# Antibody Fv designs against a bacterial YhcH/YjgK/YiaL family protein

Target sequence: MIIDTLANMELYKDFNEKIYKGLTFLKETDVATLPVGRYDIDGDAVFALVQEYETKPLDECRWEAHYKYTDIQYVVQGAEQMGYTNIAGTTKTEDRPADDVYFLVAVGDLLQVKEGFFAVFTPEDAHMPGIAIEEPKPIKKVVIKVAL

Starting Fv, numbered sequentially along each chain: VH: EVQLQQSGPELVQPGASVKISCKTSGYTFTNDDMHWVKQSHGKSLEWIGGINPRYGLTSYKQSFKDKATLTVDKSSSTAYMELNSLTSEDSAVYYCATGQFDYWGQGTLVTVSA VL: DILLTQSPAILSVSPGERVSFSCRASQSVDNYLHWFQQRINGSPRLLIEYASKLASGIPSRFSGSGSGTDFTLTINSVESEDIADYYCQQNWDKPLTFGSGTKLEIK

A model of the two together, with the target as the first chain:
């Protein structure tokens, strides 16, 4: 798991070519103006999901993980908390491989992710996105899906 | 108690469009996907597509990409499927179902008259 | 697309008999194979999820087994209320697909 500001993206240039391609898209595109939807960066290897939603109380959020894709979750406007723990010691409760997602019972830490920051969650990282800091609030987020 | 209540039967002319509703209750609408399934008389079930109500993101079986449009109204906890350019091949019962297929609507009969 | 082949097309049995339904996938779906019951004029009803897990509210006379490409639904002792069509379904890959179905009849 990584959490950092987009301003530091050059630290990741040699870490993973596809991750860096995703960060480059966030830097070079005015994502604040993009409508909700999917945007291909490199076909199914790297693509962006532009999302707008309201954050929710912790008890309404779900732990999830992925099999095939790493997430770069970038906050465009607003802020949320994201739960994090490693998938070791978690218990799978629901499985949807056709959607590259499964849901978990897990205990982990809450990380505040604000405008201009991104979090990287690999298939080893269970995460619970969309948690309200206090009251539910609107958020704009871009999720870059990076194939393994 | 989870319930999926679909709109009533439709009798339509060839070339028309129809929009089927699936009103949900008993769970948080934005926390689960909604699927749509076609069943022609005497035939098996055929997955049309699904929608994530939180984000509005859709996926479709290739044969339905130009036939069906899936939408949601979060404020009313209602999913919709619009079928366009109807032909007799589209006469079927159409179901909505939750992401785990553990709850299904009662079905909506669409009949395309000659 | 993953093809699910169900056999036989029709099973005809007496009350109290044990019956088994076969579903074969054209490629491995691991354990992501689910079973449904549909009575005449009814909606599909989830029976078994993940090949072998009994769904909520389903009688214990139903069971599922298998993995990979070959799956079996079993009714240990058939009751008259079990007259229905039975479908397998996979969620391993998109598009999601259903089998052709097996009709259960009572002699």
């Amino acid at each position: 798991m990584i959490i950092d500001t987009l301003a530091n993206m050059e630290l990741y240039k040699d870490f993973n070519e596809k991750i860096y391609k995703g960060l480059t898209f966030l830097k070079e595109t005015d994502v604040a103006t993009l409508p909700v939807g999917r945007y291909d960066i490199d076909g199914d290897a790297v693509f962006a999901l532009v999302q707008e939603y309201e954050t929710k109380p912790l008890d309404e959020c779900r732990w999830e993980a992925h099999y095939k894709y790493t997430d770069i979750q970038y906050v465009v406007q607003g802020a949320e908390q994201m739960g994090y723990t490693n998938i070791a010691g978690t218990t799978k409760t629901e499985d949807r491989p056709a959607d590259d997602v499964y849901f978990l019972v897990a205990v982990g830490d809450l990380l505040q992710v604000k405008e201009g920051f991104f979090a990287v969650f690999t298939p080893e990282d269970a995460h619970m996105p969309g948690i309200a800091i206090e009251e539910p609030k609107p958020i704009k987020k871009v999720v870059i899906k990076v194939a393994l | 108690e989870v319930q999926l209540q679909q709109s009533g039967p439709e009798l339509v002319q060839p070339g028309a469009s129809v929009k089927i509703s699936c009103k949900t209750s008993g769970y948080t609408f934005t926390n689960d996907d909604m699927h749509w399934v076609k069943q022609s008389h005497g035939k098996s079930l055929e997955w049309i597509g699904g929608i994530n109500p939180r984000y509005g993101l859709t996926s479709y079986k290739q044969s339905f990409k130009d036939k069906a449009t899936l939408t949601v109204d979060k404020s009313s906890s209602t999913a919709y499927m619009e079928l366009n350019s109807l032909t007799s091949e589209d006469s079927a019962v159409y179901y909505c179902a939750t992401g785990q297929f553990d709850y299904w609507g009662q079905g909506t009969l669409v009949t395309v008259s000659a | 697309d993953i093809l699910l082949t169900q056999s036989p097309a029709i099973l005809s049995v007496s009350p109290g008999e044990r019956v088994s339904f076969s579903c074969r996938a054209s490629q491995s779906v691991d354990n992501y194979l689910h079973w449904f019951q549909q009575r005449i004029n009814g909606s599909p009803r989830l029976l078994i999820e993940y090949a072998s897990k009994l769904a909520s509210g389903i009688p214990s006379r139903f069971s599922g087994s298998g993995s990979g490409t070959d799956f079996t639904l079993t009714i240990n002792s058939v009751e008259s209320e079990d007259i229905a069509d039975y479908y397998c379904q996979q969620n391993w890959d998109k598009p999601l697909t259903f089998g052709s179905g097996t009709k259960l009849e009572i002699k």

All structures were predicted, and every statement about binding rests on a computed assessment of those models rather than on measurement.

## Heavy-chain loops at target R96 and K56

The first design made the heavy-chain mutation G99L in CDR-H3, where glycine only grazed target R96. Predicted binding was unchanged, and the starting Fv remained the parent sequence. The leucine packed against R96, but heavy-chain D32 lost its salt bridge to that arginine and heavy-chain N31 its hydrogen bond to target K56, which may have cancelled any gain.

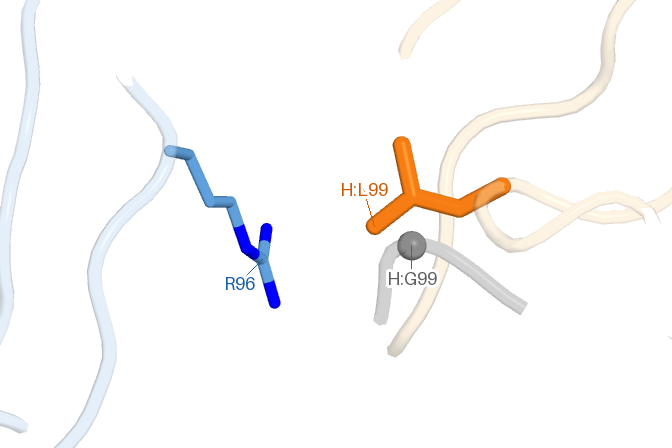
Heavy-chain G99L beside target R96, with the old side chain in gray, the new one in orange and the target in blue. Dashes in these pictures mark polar contacts in a single prediction; only those that persist from model to model count as bonds in the text.

The next design combined heavy-chain R54Y, G56L and Q100L. In CDR-H2, R54 had rested on target Y53 and K56, close to the lysine's like charge, while G56 had no lasting contact. Q100 in CDR-H3 had lain against target E94. This design was predicted to bind better and became the parent sequence. Heavy-chain Y54 packed along target Y53, E54 and K56 and hydrogen-bonded to the E54 backbone, L100 reached both E94 and R96, and L56 stayed clear of the target. Less repulsion and broader packing probably helped, though no mutation was tested alone.

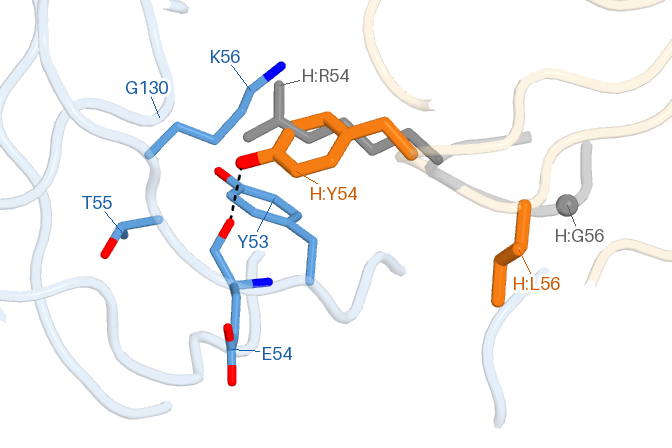
Heavy-chain R54Y and G56L near target Y53, E54 and K56.

Heavy-chain N31D replaced the CDR-H1 asparagine that hydrogen-bonded to target K56. The calculation showed no real preference, so the parent sequence was kept. The aspartate formed a salt bridge with K56, perhaps offset by lost contacts between heavy-chain L100 and target E94 and between light-chain Y50 and target D95.

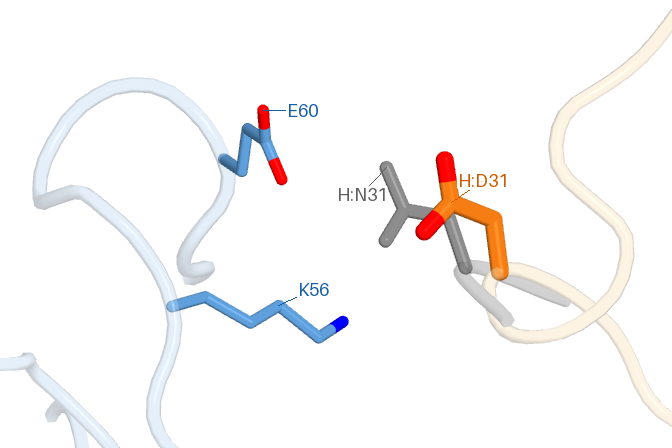
Heavy-chain N31D with target K56 and E60.

## Both chains, from target Q51 to D99

Heavy-chain N31E and Y55R were tried with light-chain K94R. N31 had bonded to target K56, Y55 had packed on the strand residues Q51 and Y53, and K94 had touched target A98 while pairing with D99. Predicted binding was reduced, and the design was dropped. The glutamate found no stable partner, whereas both arginines kept their predecessors' contacts and light-chain R94 added a hydrogen bond to the A98 backbone. Losing the K56 bond or the tyrosine ring could have been responsible.

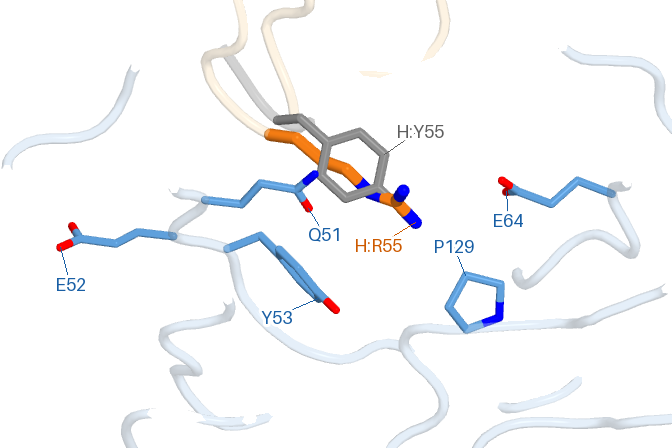
Heavy-chain Y55R near target Q51 and Y53.

Another design joined heavy-chain D33W and Y54R to light-chain K94T. These removed, respectively, a salt bridge to target R96, the tyrosine's contacts with target Y53, E54 and K56, and a salt bridge to target D99. It was strongly disfavored by the calculation and discarded. No reliable binding pose emerged, so new contacts could not be assigned. Giving up three interactions at once was plausibly too much.

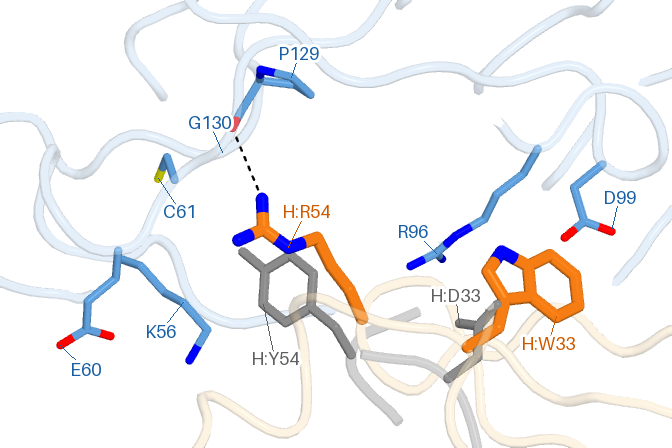
Heavy-chain Y54R and D33W with target K56, R96 and D99.

Heavy-chain D32Q and D33L replaced both aspartates that paired with target R96, the second of which also sat near acidic D99. They came with light-chain N91F, at a residue whose backbone bonded to that of target A98. Predicted binding stayed about the same, and the parent sequence stood. Heavy-chain Q32 hardly reached R96 and L100 lost it, but L33 packed against it, and light-chain F91 exchanged the backbone bond for packing on target P97. Nonpolar contact and relief of charge repulsion may have compensated for the salt bridges.

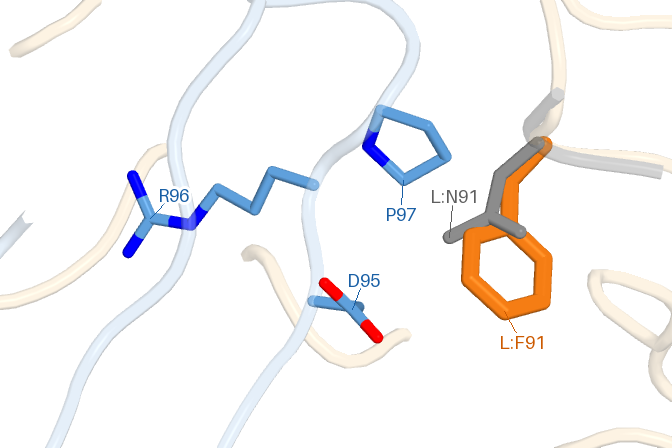
Light-chain N91F beside target D95, R96 and P97.

## Light-chain loops at target D95 to A98

Light-chain W92K replaced a CDR-L3 tryptophan that lay against target P97. The mutation was expected to enhance affinity and entered the parent sequence. The ring's packing gave way to a hydrogen bond between the backbones of light-chain K92 and target A98. With no salt bridge from the lysine, the benefit probably came from letting the loop settle against this short helix.

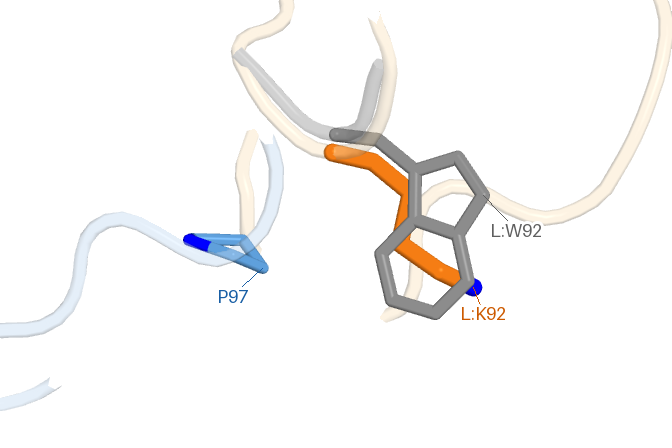
Light-chain W92K beside target P97.

Three tyrosines were then changed together through heavy-chain Y55A and light-chain Y32R and Y50H. The first had packed on target Q51 and Y53. The light-chain pair had both packed on and hydrogen-bonded to target D95, with Y32 also covering P97. The design was predicted to bind much worse and was set aside. The alanine kept only Q51, and the histidine scarcely met D95. The arginine retained P97, paired with D95 and bonded to target Y67, but approached the positive charge of target K92. Its new polar contacts apparently could not make up for three lost rings.

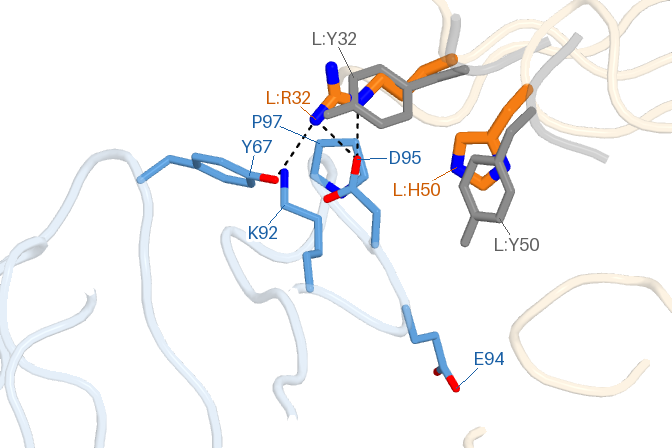
Light-chain Y32R and Y50H with target Y67, K92, D95 and P97.

## The surroundings of target R96

Heavy-chain D32L, made alone, removed one salt bridge to target R96. It was expected to reduce affinity and was not retained. The leucine only brushed target R62 and R96, and heavy-chain L100 lost its packing on R96, although N31 gained contacts with R62. This suggested that the salt bridge mattered, and that the accompanying mutations had masked its loss in the D32Q design.

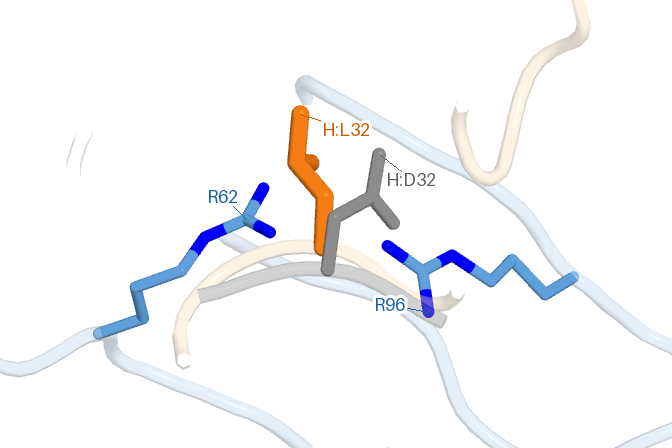
Heavy-chain D32L between target R62 and R96.

Heavy-chain Y54E and G99M were combined with light-chain D93L. Y54 had spanned target Y53, E54 and K56, whereas G99 had only skimmed R96, and D93 had been in slight contact with K68 and A98. Predicted binding was sharply reduced, leaving the parent sequence in place. The glutamate kept Y53 and paired with K56 but lost the bond to the target backbone. The methionine packed on R96 and D99, while heavy-chain D33 and L100 lost their hold on R96. Light-chain L93 remained peripheral. Both the missing ring and crowding at R96 may have contributed.

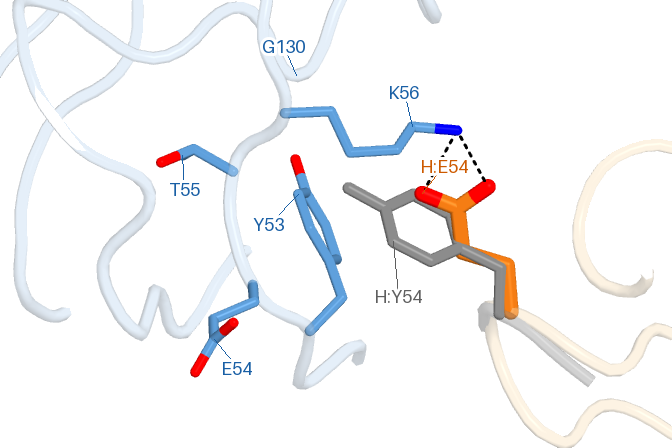
Heavy-chain Y54E near target Y53, E54 and K56.

## CDR-H2 at the target strands, and CDR-L3

The following design carried heavy-chain M34I and L57E with light-chain N91P. M34 had made no persistent target contact, L57 had packed on target L49, and N91 had shared a backbone hydrogen bond with target A98. Favored by the calculation, it became the parent sequence. Heavy-chain E57 traded the packing for a hydrogen bond to target Q51, and I34 still lay away from the target. Light-chain P91 kept the backbone bond and may have stiffened CDR-L3, but the individual contributions could not be separated.

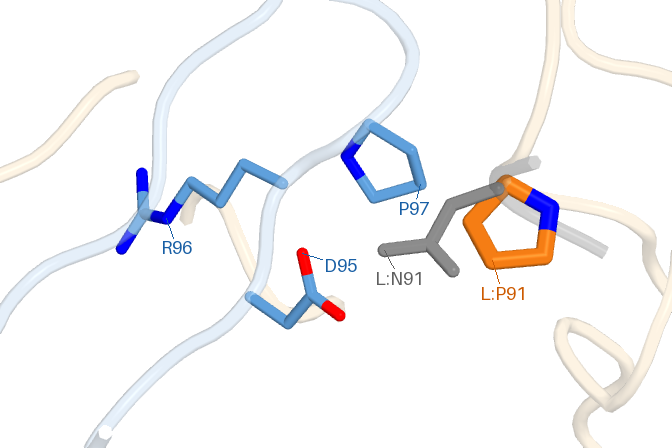
Light-chain N91P beside target D95, R96 and P97.

Heavy-chain Y54I and Y55L removed the rings covering target Q51, Y53, E54 and K56, while light-chain Y32N removed the one on D95 and P97. This combination was expected to reduce affinity greatly and was abandoned. The isoleucine touched only Y53, the leucine only Q51 and the asparagine only P97, and heavy-chain D33 lost its salt bridge to R96. The smaller side chains seemed unable to match the tyrosines' reach and hydrogen bonding.

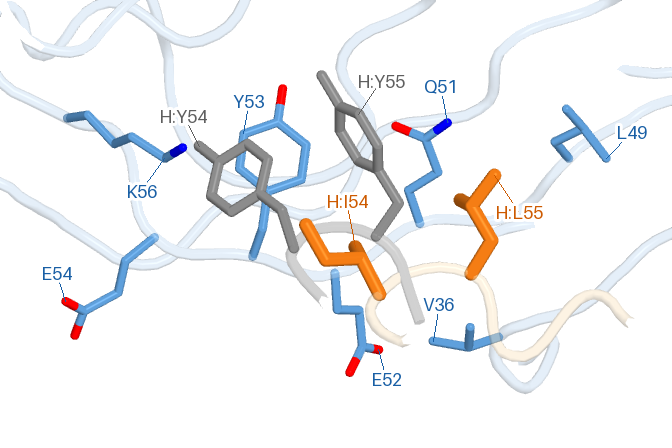
Heavy-chain Y54I and Y55L along target Q51, Y53, E54 and K56.

Heavy-chain Y55I was paired with light-chain D93W and K94L. Y55 had rested on target Q51 and Y53, and in this parent sequence D93 and K94 formed salt bridges with target K68 and D99, respectively. The design was predicted to bind worse and was not adopted. The isoleucine kept both packing partners, but heavy-chain E57 lost its bond to Q51. The tryptophan made little contact, and the leucine retained only target A98. The lost polar interactions were a likely cost.

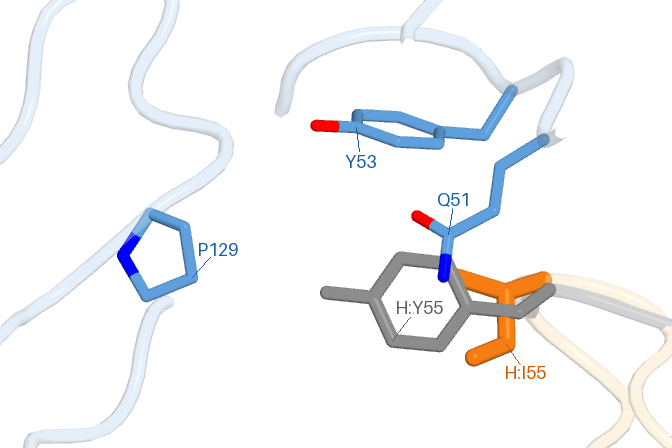
Heavy-chain Y55I with target Q51, Y53 and P129.

Heavy-chain Y55R was also tested alone, again replacing the ring on target Q51 and Y53. The calculation disfavored it, so the tyrosine stayed. The arginine touched Q51, lost Y53 and came near the like charge of target K141. Since arginine and isoleucine had kept both contacts in other disfavored designs, the flat, neutral ring itself may have mattered.

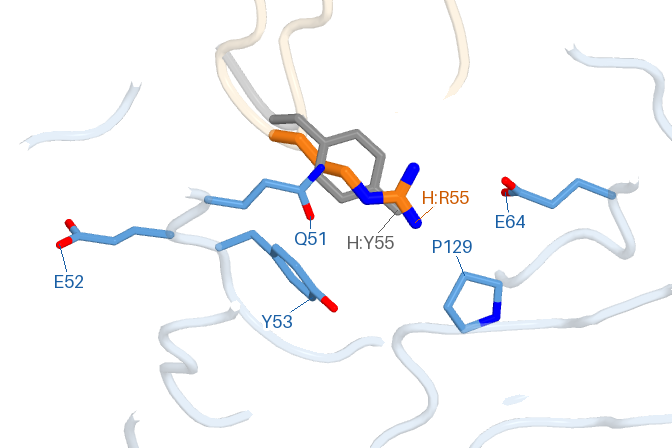
Heavy-chain Y55R with target Q51, Y53 and E64.

Heavy-chain Y54D and L100D were made with the light-chain reversion K92W. Y54 had covered target Y53, E54 and K56, L100 had packed on E94 and R96, and light-chain K92 had bonded to the A98 backbone. Predicted binding was reduced, and the parent sequence was retained. Heavy-chain D54 kept Y53 and paired with K56, but D100 faced the like charge of E94, and D33 lost its salt bridge to R96. The tryptophan returned to P97 without the backbone bond. Any of these losses could have outweighed the new charge pair.

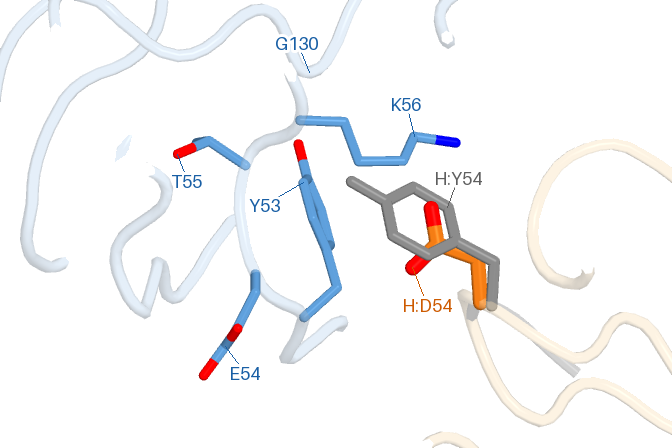
Heavy-chain Y54D near target Y53, E54 and K56.

## The whole interface

The best design carried heavy-chain M34I, R54Y, G56L, L57E and Q100L with light-chain N91P and W92K. It was predicted to bind far better than the starting Fv, with a confidently modelled interface.

Final sequence: VH: EVQLQQSGPELVQPGASVKISCKTSGYTFTNDDIHWVKQSHGKSLEWIGGINPYYLETSYKQSFKDKATLTVDKSSSTAYMELNSLTSEDSAVYYCATGLFDYWGQGTLVTVSA VL: DILLTQSPAILSVSPGERVSFSCRASQSVDNYLHWFQQRINGSPRLLIEYASKLASGIPSRFSGSGSGTDFTLTINSVESEDIADYYCQQPKDKPLTFGSGTKLEIK

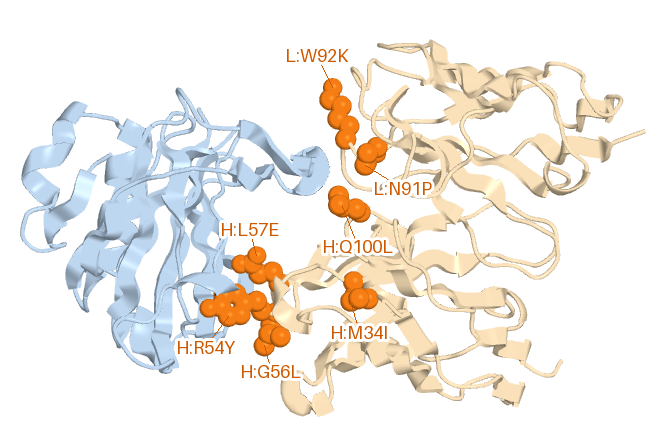
The final complex, with the target in pale blue, the Fv in pale orange and the side chains that differ from the start as orange spheres.

The predictions favored a binder gripping two patches. At target Q51 to K56, they favored tyrosines at heavy-chain 54 and 55, with hydrogen-bonding residues at 31 and 57. Every design that replaced either tyrosine was disfavored, even when it gained a salt bridge to K56.

At target E94 to D99, the preferred arrangement surrounded R96 with heavy-chain D32, D33 and nonpolar L100, and placed light-chain Y32 and Y50 on D95. Light-chain P91 and K92 supplied backbone bonds to A98, while D93 and K94 complemented target K68 and D99.

The calculations argued against tryptophan at light-chain 92 and leucine at heavy-chain 32, and bulk at heavy-chain 99 offered no advantage. Less certainly, because the evidence came from combined mutations, they discouraged removing the light-chain tyrosines or CDR-L3 salt bridges and placing like charges beside target K56 or E94.